The site in question on the phosphohistidine phosphatase SixA poses a mixed chemical problem. Its helices and neighbouring strand set greasy side chains among polar and positively charged ones, so a partner has to cover hydrophobic surface without stranding groups that would rather face water. All structures and outcomes here are computed, with each effect inferred by comparing predicted interfaces, and nothing is measured.

Target sequence: MNLYLMRHANAGVPRESAKLDAKRGLIAEGKEQCMVMGRILGALKVQPDVIVASPLKRALQTAQFVGNELGYEGKVEVSTALDLNATYADFQKLLDKYADRQDVLIVGHNPNLFQFLGRLITGNGGAGVRMRKASVARIDMEKHPPLLQWLIDPRMARWIYASVAKSSRSKTSRK

Starting binder, a 65-residue minibinder: MSEYEKLSKEALIKKAEDFLEEIKKKGDKEKTKKFSLLLNMFKNGMLPEELFILFFVSQKKEVFS

A model of the two together, with the target as the first chain:
Amino acid sequence: MNLYLMRHANAGVPRESAKLDAKRGLIAEGKEQCMVMGRILGALKVQPDVIVASPLKRALQTAQFVGNELGYEGKVEVSTALDLNATYADFQKLLDKYADRQDVLIVGHNPNLFQFLGRLITGNGGAGVRMRKASVARIDMEKHPPLLQWLIDPRMARWIYASVAKSSRSKTSRK
Amino acid sequence: MSEYEKLSKEALIKKAEDFLEEIKKKGDKEKTKKFSLLLNMFKNGMLPEELFILFFVSQKKEVFS
């Protein structure tokens, strides 16, 4: 299984209550981040068999926008194992549920997401791994411990996207 | 495109460094800065080879076509 871990895109300022904050959606920058990263993942020939997101609006929207860019035809699955209070044990059960899939895209939150990534790749307790909003990590789950293949942040994605779009002659000039 | 995919990492870096010198000679400071940054990211293992090749091919086409 190739596992793609993505941190939700930019959703602006946190709300004052957990209930209101759960409904906080992506801002314009966050939607742009999803489009750019989706195009980069498409250029890398990433084709998820399943996309799973946290139930929080910002994570679900991230999964939906990225899925659309990738031509994903399935329903985005929702799991509380990706919510703010989920444990590593919850996350492992989620991975076991999808263990028969070839390519799995998961959208979640920090600090849980970088902590889960660190524990996966070290096999023991964690590692310092930085994940900016909209970053995507590819992990080879067939290795022991799982192997981090790459991590793409949104700045890197934007620089490459601008260059690739220019070269493809699909230039659309809009201010 | 397939040309670069068959190269060793060292050979790919050498070709990219030669191209960087060509960009410098043409005086496009913004392109030089962007290409240099992404080349350094690739050399340091921070950028997937496939994505660097895609970027490199796109930059060569822009300069020569």

Each trial makes one or more swaps in the template, the best binder so far. The first template is the starting binder, which has no reliable predicted placement on the target, so its contacts cannot be assigned.

## Trial 1: positions 34, 38, 51 and 62

Helix 2 takes isoleucine in place of Lys34 and alanine in place of Leu38, and helix 3 takes asparagine in place of Leu51 and isoleucine in place of Glu62. The variant is predicted to engage the target less strongly than the template. Its placement stays uncertain. Losing two leucines may remove useful hydrophobic surface, but no swap is tested alone.

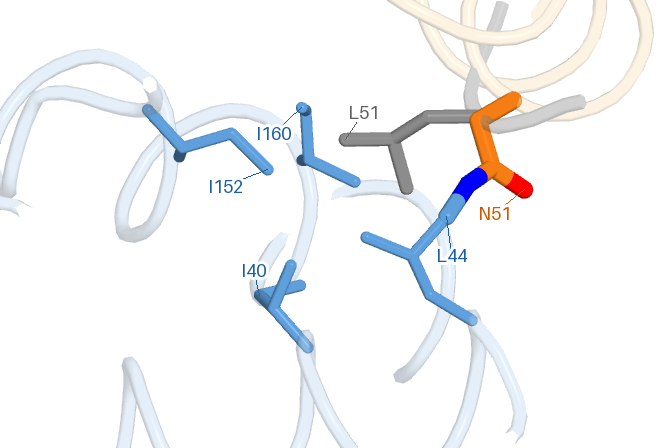
Asparagine in place of Leu51 with the target's Ile40, Leu44, Ile152 and Ile160, showing the old side chain in gray, the new in orange and target residues in blue. The close-ups each come from a single predicted structure, whose polar contacts are dashed; the text goes by what most predictions agree on, which may be fewer bonds.

## Trial 2: position 54

Helix 3 takes glutamate in place of Leu54. With this swap, predicted affinity falls. No dependable binding mode emerges, though a charge may be costly at a position that was greasy.

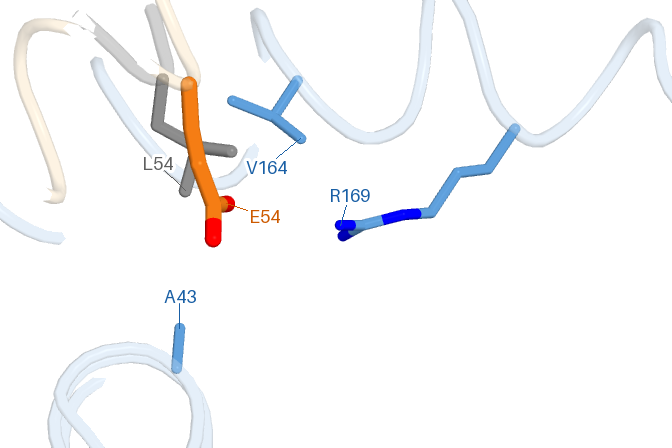
Glutamate in place of Leu54, with the target's Ala43, Val164 and Arg169.

## Trial 3: positions 34 and 55

The swaps are arginine in place of Lys34 and, in helix 3, isoleucine in place of Phe55. Compared with the template, this binder shows a predicted loss of affinity. The charge is kept and an aromatic ring is lost, but without a settled interface neither swap can be blamed.

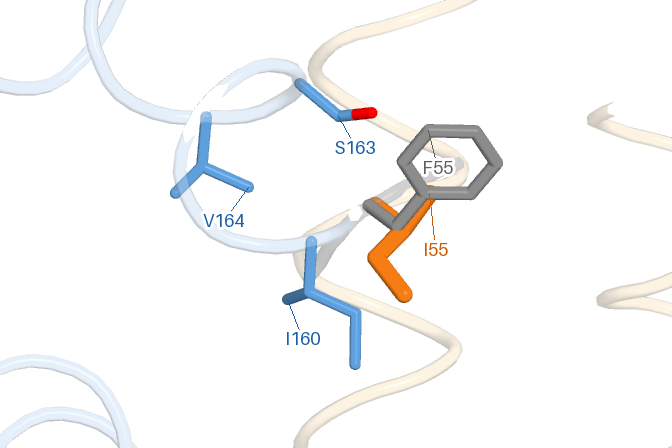
Isoleucine in place of Phe55, with the target's Ile160, Ser163 and Val164.

## Trial 4: positions 34, 46, 55 and 62

This trial combines arginine in place of Lys34, tyrosine in place of the loop's Met46, leucine in place of Phe55 and leucine in place of Glu62. The modelled affinity trails the template's. The docking is again too uncertain to say why.

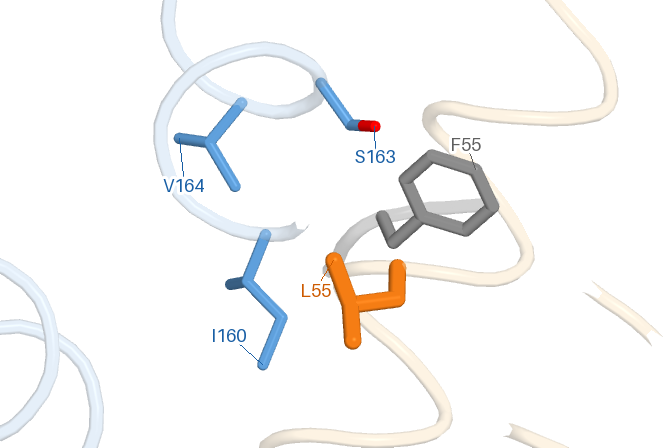
Leucine in place of Phe55, with the target's Ile160, Ser163 and Val164.

## Trial 5: position 54

The swap is tyrosine in place of Leu54. It leaves the predicted stability of the complex about the same, and the template stands. The position seems to tolerate a large neutral ring better than a charge, although the placement remains unresolved.

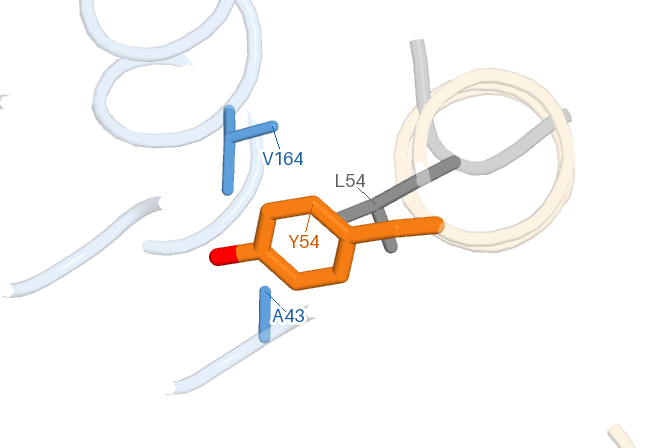
Tyrosine in place of Leu54, with the target's Ala43 and Val164.

## Trial 6: positions 48, 55, 58 and 61

The loop takes alanine in place of Pro48, while helix 3 takes tyrosine in place of Phe55, lysine in place of Ser58 and valine in place of Lys61. This variant is expected to bind less strongly than the template. Removing proline could loosen the loop, but there are no trustworthy contacts to support that guess.

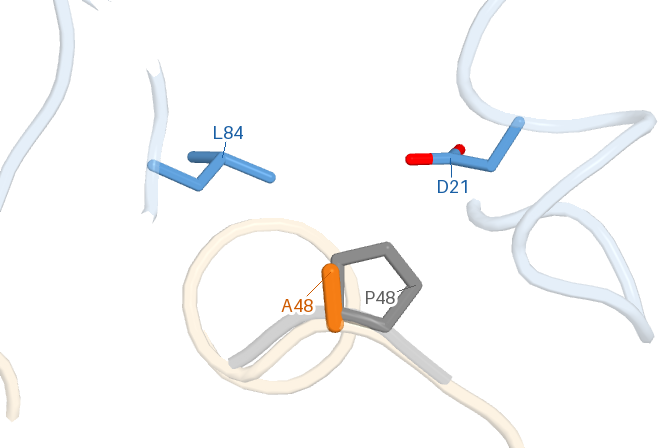
Alanine in place of Pro48, with the old binder laid onto the new pose and the target's Asp21 and Leu84 drawn.

## Trial 7: positions 37 and 58

Helix 2 takes glycine in place of Leu37, and helix 3 takes isoleucine in place of Ser58. Computed affinity falls, and the binder still finds no definite seat. Glycine tends to weaken helices and isoleucine removes a hydroxyl, so either could contribute.

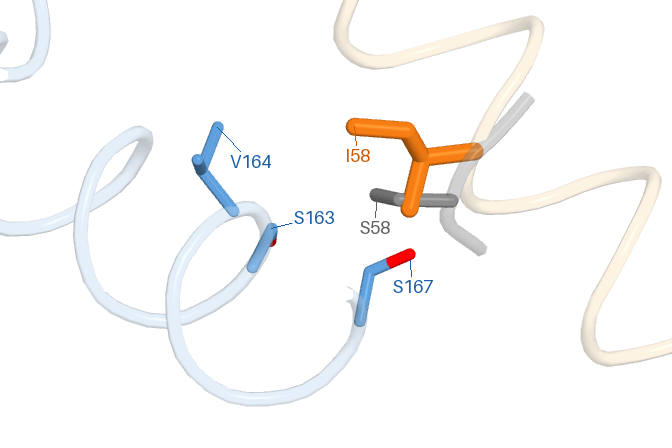
Isoleucine in place of Ser58, with the target's Ser163, Val164 and Ser167.

## Trial 8: position 47

The loop takes methionine in place of Leu47. Relative to the template, predicted affinity is essentially unchanged. The side chains are similar in size and greasiness, the placement stays unclear, and the starting binder remains the template.

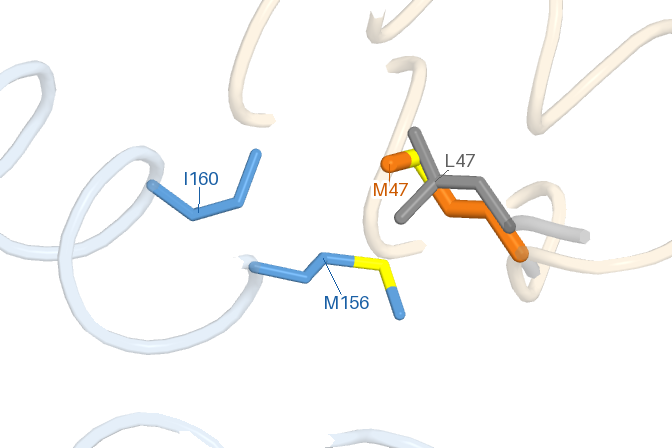
Methionine in place of Leu47, with the target's Met156 and Ile160.

## Trial 9: position 41

Helix 2 takes tyrosine in place of Met41. The predicted affinity far exceeds the template's. The binder now has a credible placement, with Tyr41 resting against the target's Met156. Aromatic rings pair well with methionine, and a stiffer side chain may help define one orientation. This variant becomes the template.

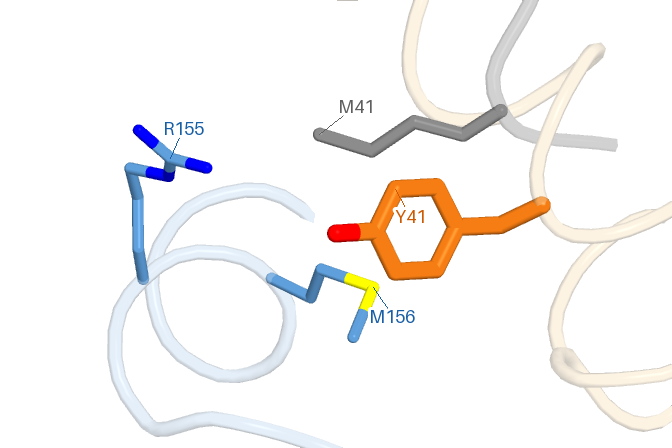
Tyrosine in place of Met41, with the target's Arg155 and Met156.

## Trial 10: position 54

The swap is isoleucine in place of Leu54, which only grazes the target's Ala43 and Val164. It greatly destabilizes the modelled complex. Ile54 does lean on Val164, but the binder's Met46, Phe55 and Ser58 lose their hold on the target's Leu151, Ser163 and Val164, respectively. Isoleucine branches close to the backbone, and that bulk may push helix 3 out of position.

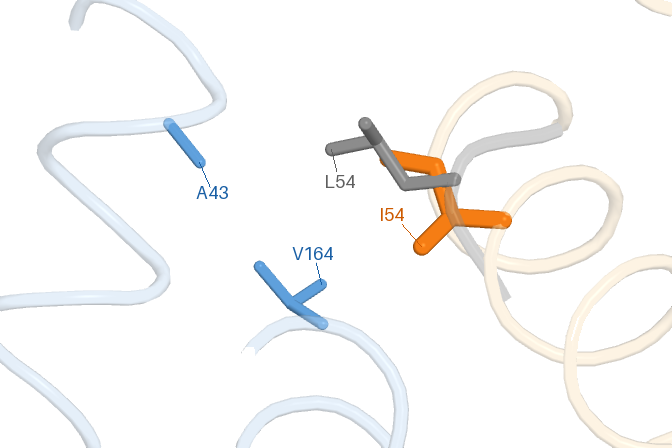
Isoleucine in place of Leu54, with the target's Ala43 and Val164.

## Trial 11: positions 37 and 62

The swaps are threonine in place of Leu37, which lies against the target's Trp159, and glutamine in place of Glu62, which touches and forms a salt bridge with the target's Lys166. The variant is predicted to bind more strongly than the template.

Thr37 stays against Trp159. Gln62 gives up the salt bridge, but hydrogen bonds to the backbone and side chain of the target's Ser163 and contacts Lys166 and Ser167. An amide can donate hydrogen bonds as well as accept them, which may outweigh an exposed ion pair, though the swaps are not separated. Both carry forward.

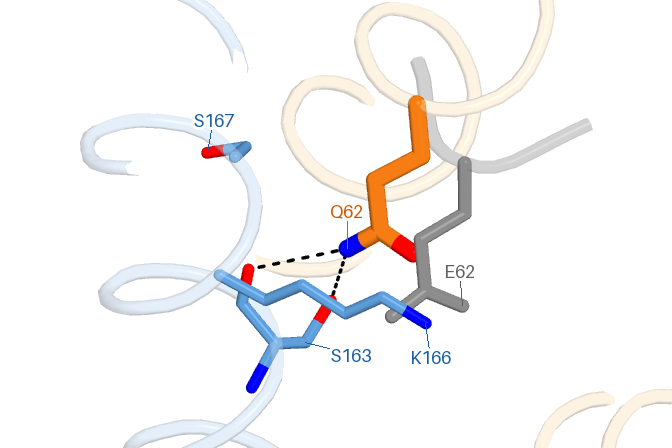
Glutamine in place of Glu62, with the target's Ser163, Lys166 and Ser167.

## Trial 12: position 33

Helix 2 takes glutamate in place of Lys33, which has no lasting contact with the target. Predicted affinity stays about where it was. Glu33 finds no steady partner either, which probably explains why reversing the charge matters so little. The template is kept.

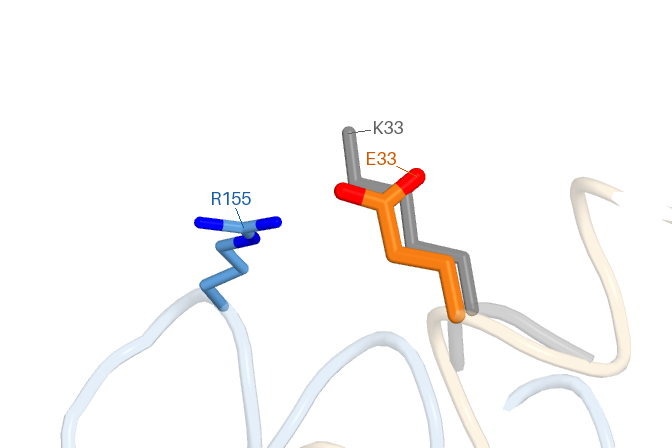
Glutamate in place of Lys33, with the target's Arg155.

## Trial 13: positions 34 and 46

The swaps are tyrosine in place of Lys34, which lies along the target's Trp159, and leucine in place of Met46, which touches the target's Leu148 and shares a backbone hydrogen bond with its Leu151. Against the template, this binder shows a large predicted loss of affinity.

Tyr34 still meets Trp159. Leu46 keeps the backbone bond but loses Leu148 and gains nothing in return. The cost could lie there, or in trading a flexible cation, well suited to a tryptophan ring, for a rigid aromatic.

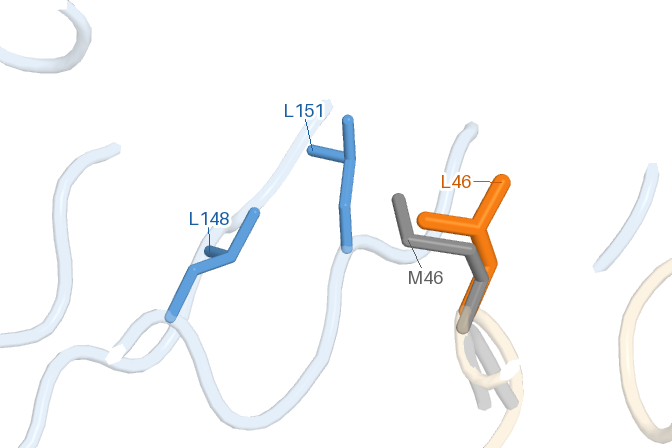
Leucine in place of Met46, with the target's Leu148 and Leu151.

## Trial 14: positions 22, 33, 46 and 55

Valine in place of Glu22, in helix 1, and glutamate in place of Lys33 alter residues with no stable target contact. They come with isoleucine in place of Met46, which meets the target's Leu148 and Leu151, and tyrosine in place of Phe55, which rests on the target's Ile160 and Ser163. The computed affinity exceeds the template's.

Ile46 leaves Leu148, keeps the backbone bond and adds side-chain contact with Leu151. Tyr55 keeps the same partners, Val22 and Glu33 make no steady contact, and the binder's Lys31 comes near the like-charged Lys166 of the target. Isoleucine favors an extended backbone and may suit a position beside a strand, but the credit cannot be assigned. All four swaps enter the template.

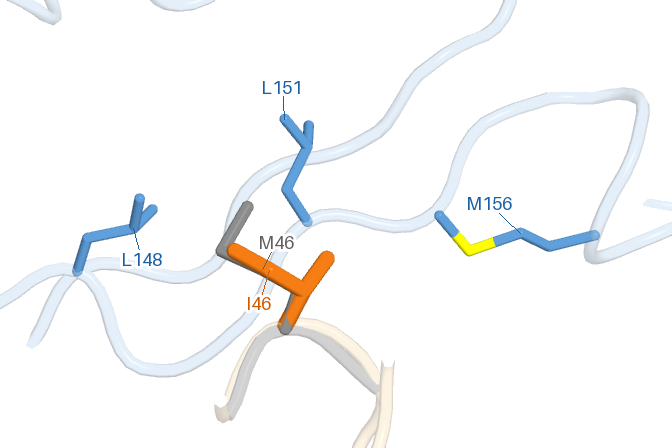
Isoleucine in place of Met46, with the target's Leu148, Leu151 and Met156.

## Trial 15: positions 46 and 55

The swaps are valine in place of Ile46, which holds the target's Leu151, and asparagine in place of Tyr55, which covers the target's Ile160 and Ser163. Together they sharply destabilize the predicted complex.

Val46 retains the old contacts, and Asn55 touches Ile160 and hydrogen bonds to Ser163. The binder's Leu47 gains the target's Met156 and Lys31 moves away from the target's Lys166, but Leu51 and Leu54 lose the target's Ile152 and Val164. Plausibly, a small polar side chain cannot brace helix 3 as a ring does, although valine may share the blame.

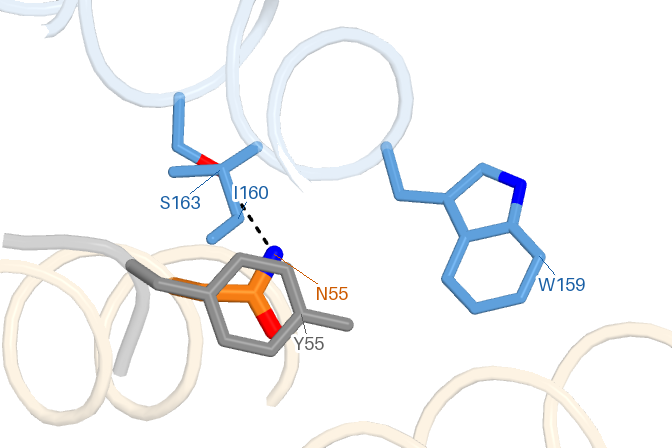
Asparagine in place of Tyr55, with the target's Trp159, Ile160 and Ser163.

## Trial 16: positions 41, 47, 54 and 58

Leucine goes in place of Tyr41, which now hydrogen bonds to the target's Arg155 besides touching Met156, and phenylalanine in place of Leu47, which brushes the target's Met156 and Ile160. Methionine goes in place of Leu54, which contacts the target's Val164, and alanine in place of Ser58, which sits against the target's Ser163 and Val164 and hydrogen bonds to the former. The variant is expected to engage the target less strongly than the template.

Leu41 and Ala58 keep their packing but lose their hydrogen bonds. Phe47 settles on Ile160, Met54 shifts to the target's Ala43, and the binder's Lys31 leaves the target's Lys166. The missing hydroxyls are a likely but unisolated cause.

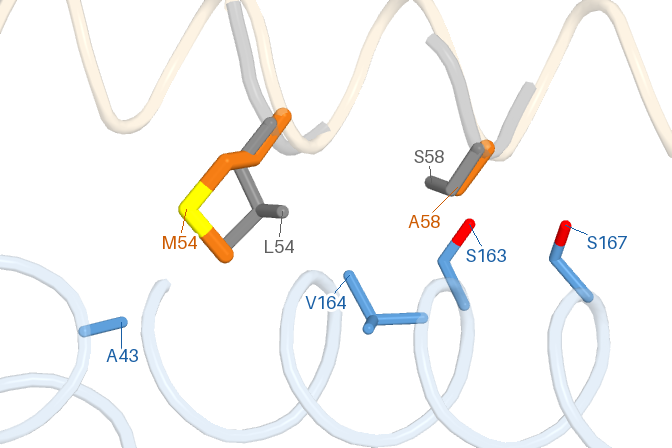
Alanine in place of Ser58 and methionine in place of Leu54, with the target's Ala43, Ser163, Val164 and Ser167.

## Trial 17: positions 34 and 62

The swaps are tyrosine in place of Lys34, beside the target's Trp159, and glutamate in place of Gln62, which hydrogen bonds to the target's Ser163 and touches Lys166 and Ser167. Predicted affinity falls steeply.

Tyr34 stays on Trp159. Glu62 restores the salt bridge to Lys166 but loses Ser163 and Ser167. The binder's Lys31 draws away from Lys166, while Leu54 and Ser58 slip off the target's Val164. This fits a preference for glutamine at 62, but Tyr34 also appears in the large loss of trial 13 and could be responsible.

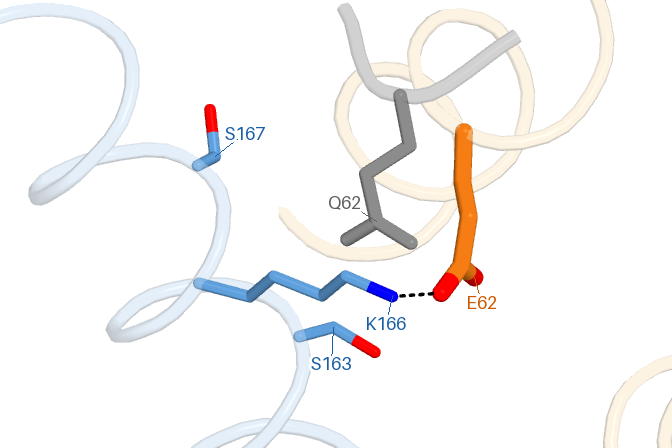
Glutamate in place of Gln62, with the target's Ser163, Lys166 and Ser167.

## Trial 18: position 54

The swap is methionine in place of Leu54, which contacts the target's Val164. Compared with the template, the binder shows little or no predicted change in affinity. Met54 reaches the target's Ala43 instead, apparently an even trade, so the template stands. This suggests that the loss in trial 16 involves the other swaps.

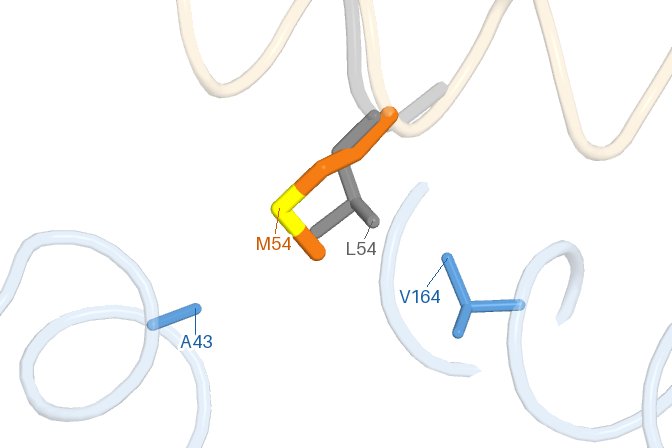
Methionine in place of Leu54, with the target's Ala43 and Val164.

## The best design and what the site favors

The best design is the template from trial 14, with a confidently modelled interface and a predicted affinity far above that of the starting binder. It carries Val22, Glu33, Thr37, Tyr41, Ile46, Tyr55 and Gln62.

Final binder: MSEYEKLSKEALIKKAEDFLEVIKKKGDKEKTEKFSTLLNYFKNGILPEELFILYFVSQKKQVFS

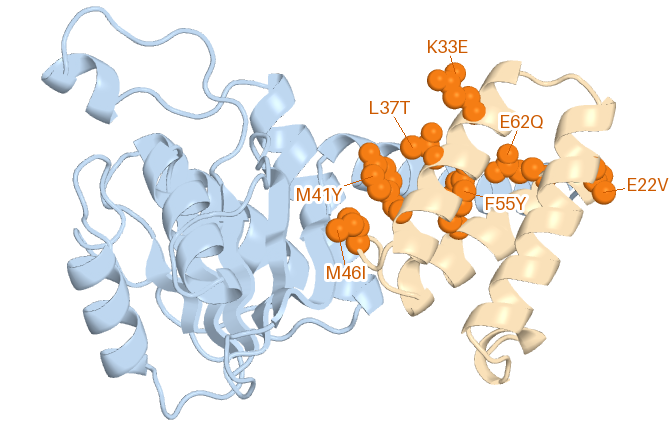
The whole final complex, with the target in pale blue, the binder in pale orange and side chains that differ from the start as orange spheres.

The predictions favor a hydrophobic centre edged with neutral hydrogen-bonding groups. On helix 2, tyrosine at 41 is the only gain traced to a single swap, and it meets the target's Met156 and Arg155. The binder's Lys34 and Thr37 lie against the target's Trp159, while Leu38 spans Met156, Trp159 and Ile160.

In the loop, the favored Ile46 pairs with the target's Leu151 through both backbone and side chain. The binder's Pro48 covers the target's Leu44, Trp150 and Ile152, and Leu51 on helix 3 fits among Ile40, Leu44, Ile152 and Ile160. Further along, the predictions favor leucine or methionine at 54 and an aromatic ring at 55 over the target's Ile160. The binder's Ser58, Gln59 and Gln62 then supply hydrogen bonds to the target's Ser163.

The clearest things to avoid are isoleucine and, less certainly, glutamate at 54. On evidence from combined swaps only, the predictions also disfavor tyrosine at 34, losing the ring at 55, stripping the hydroxyls from 41 and 58, and trading the hydrogen bonds of Gln62 for a salt bridge.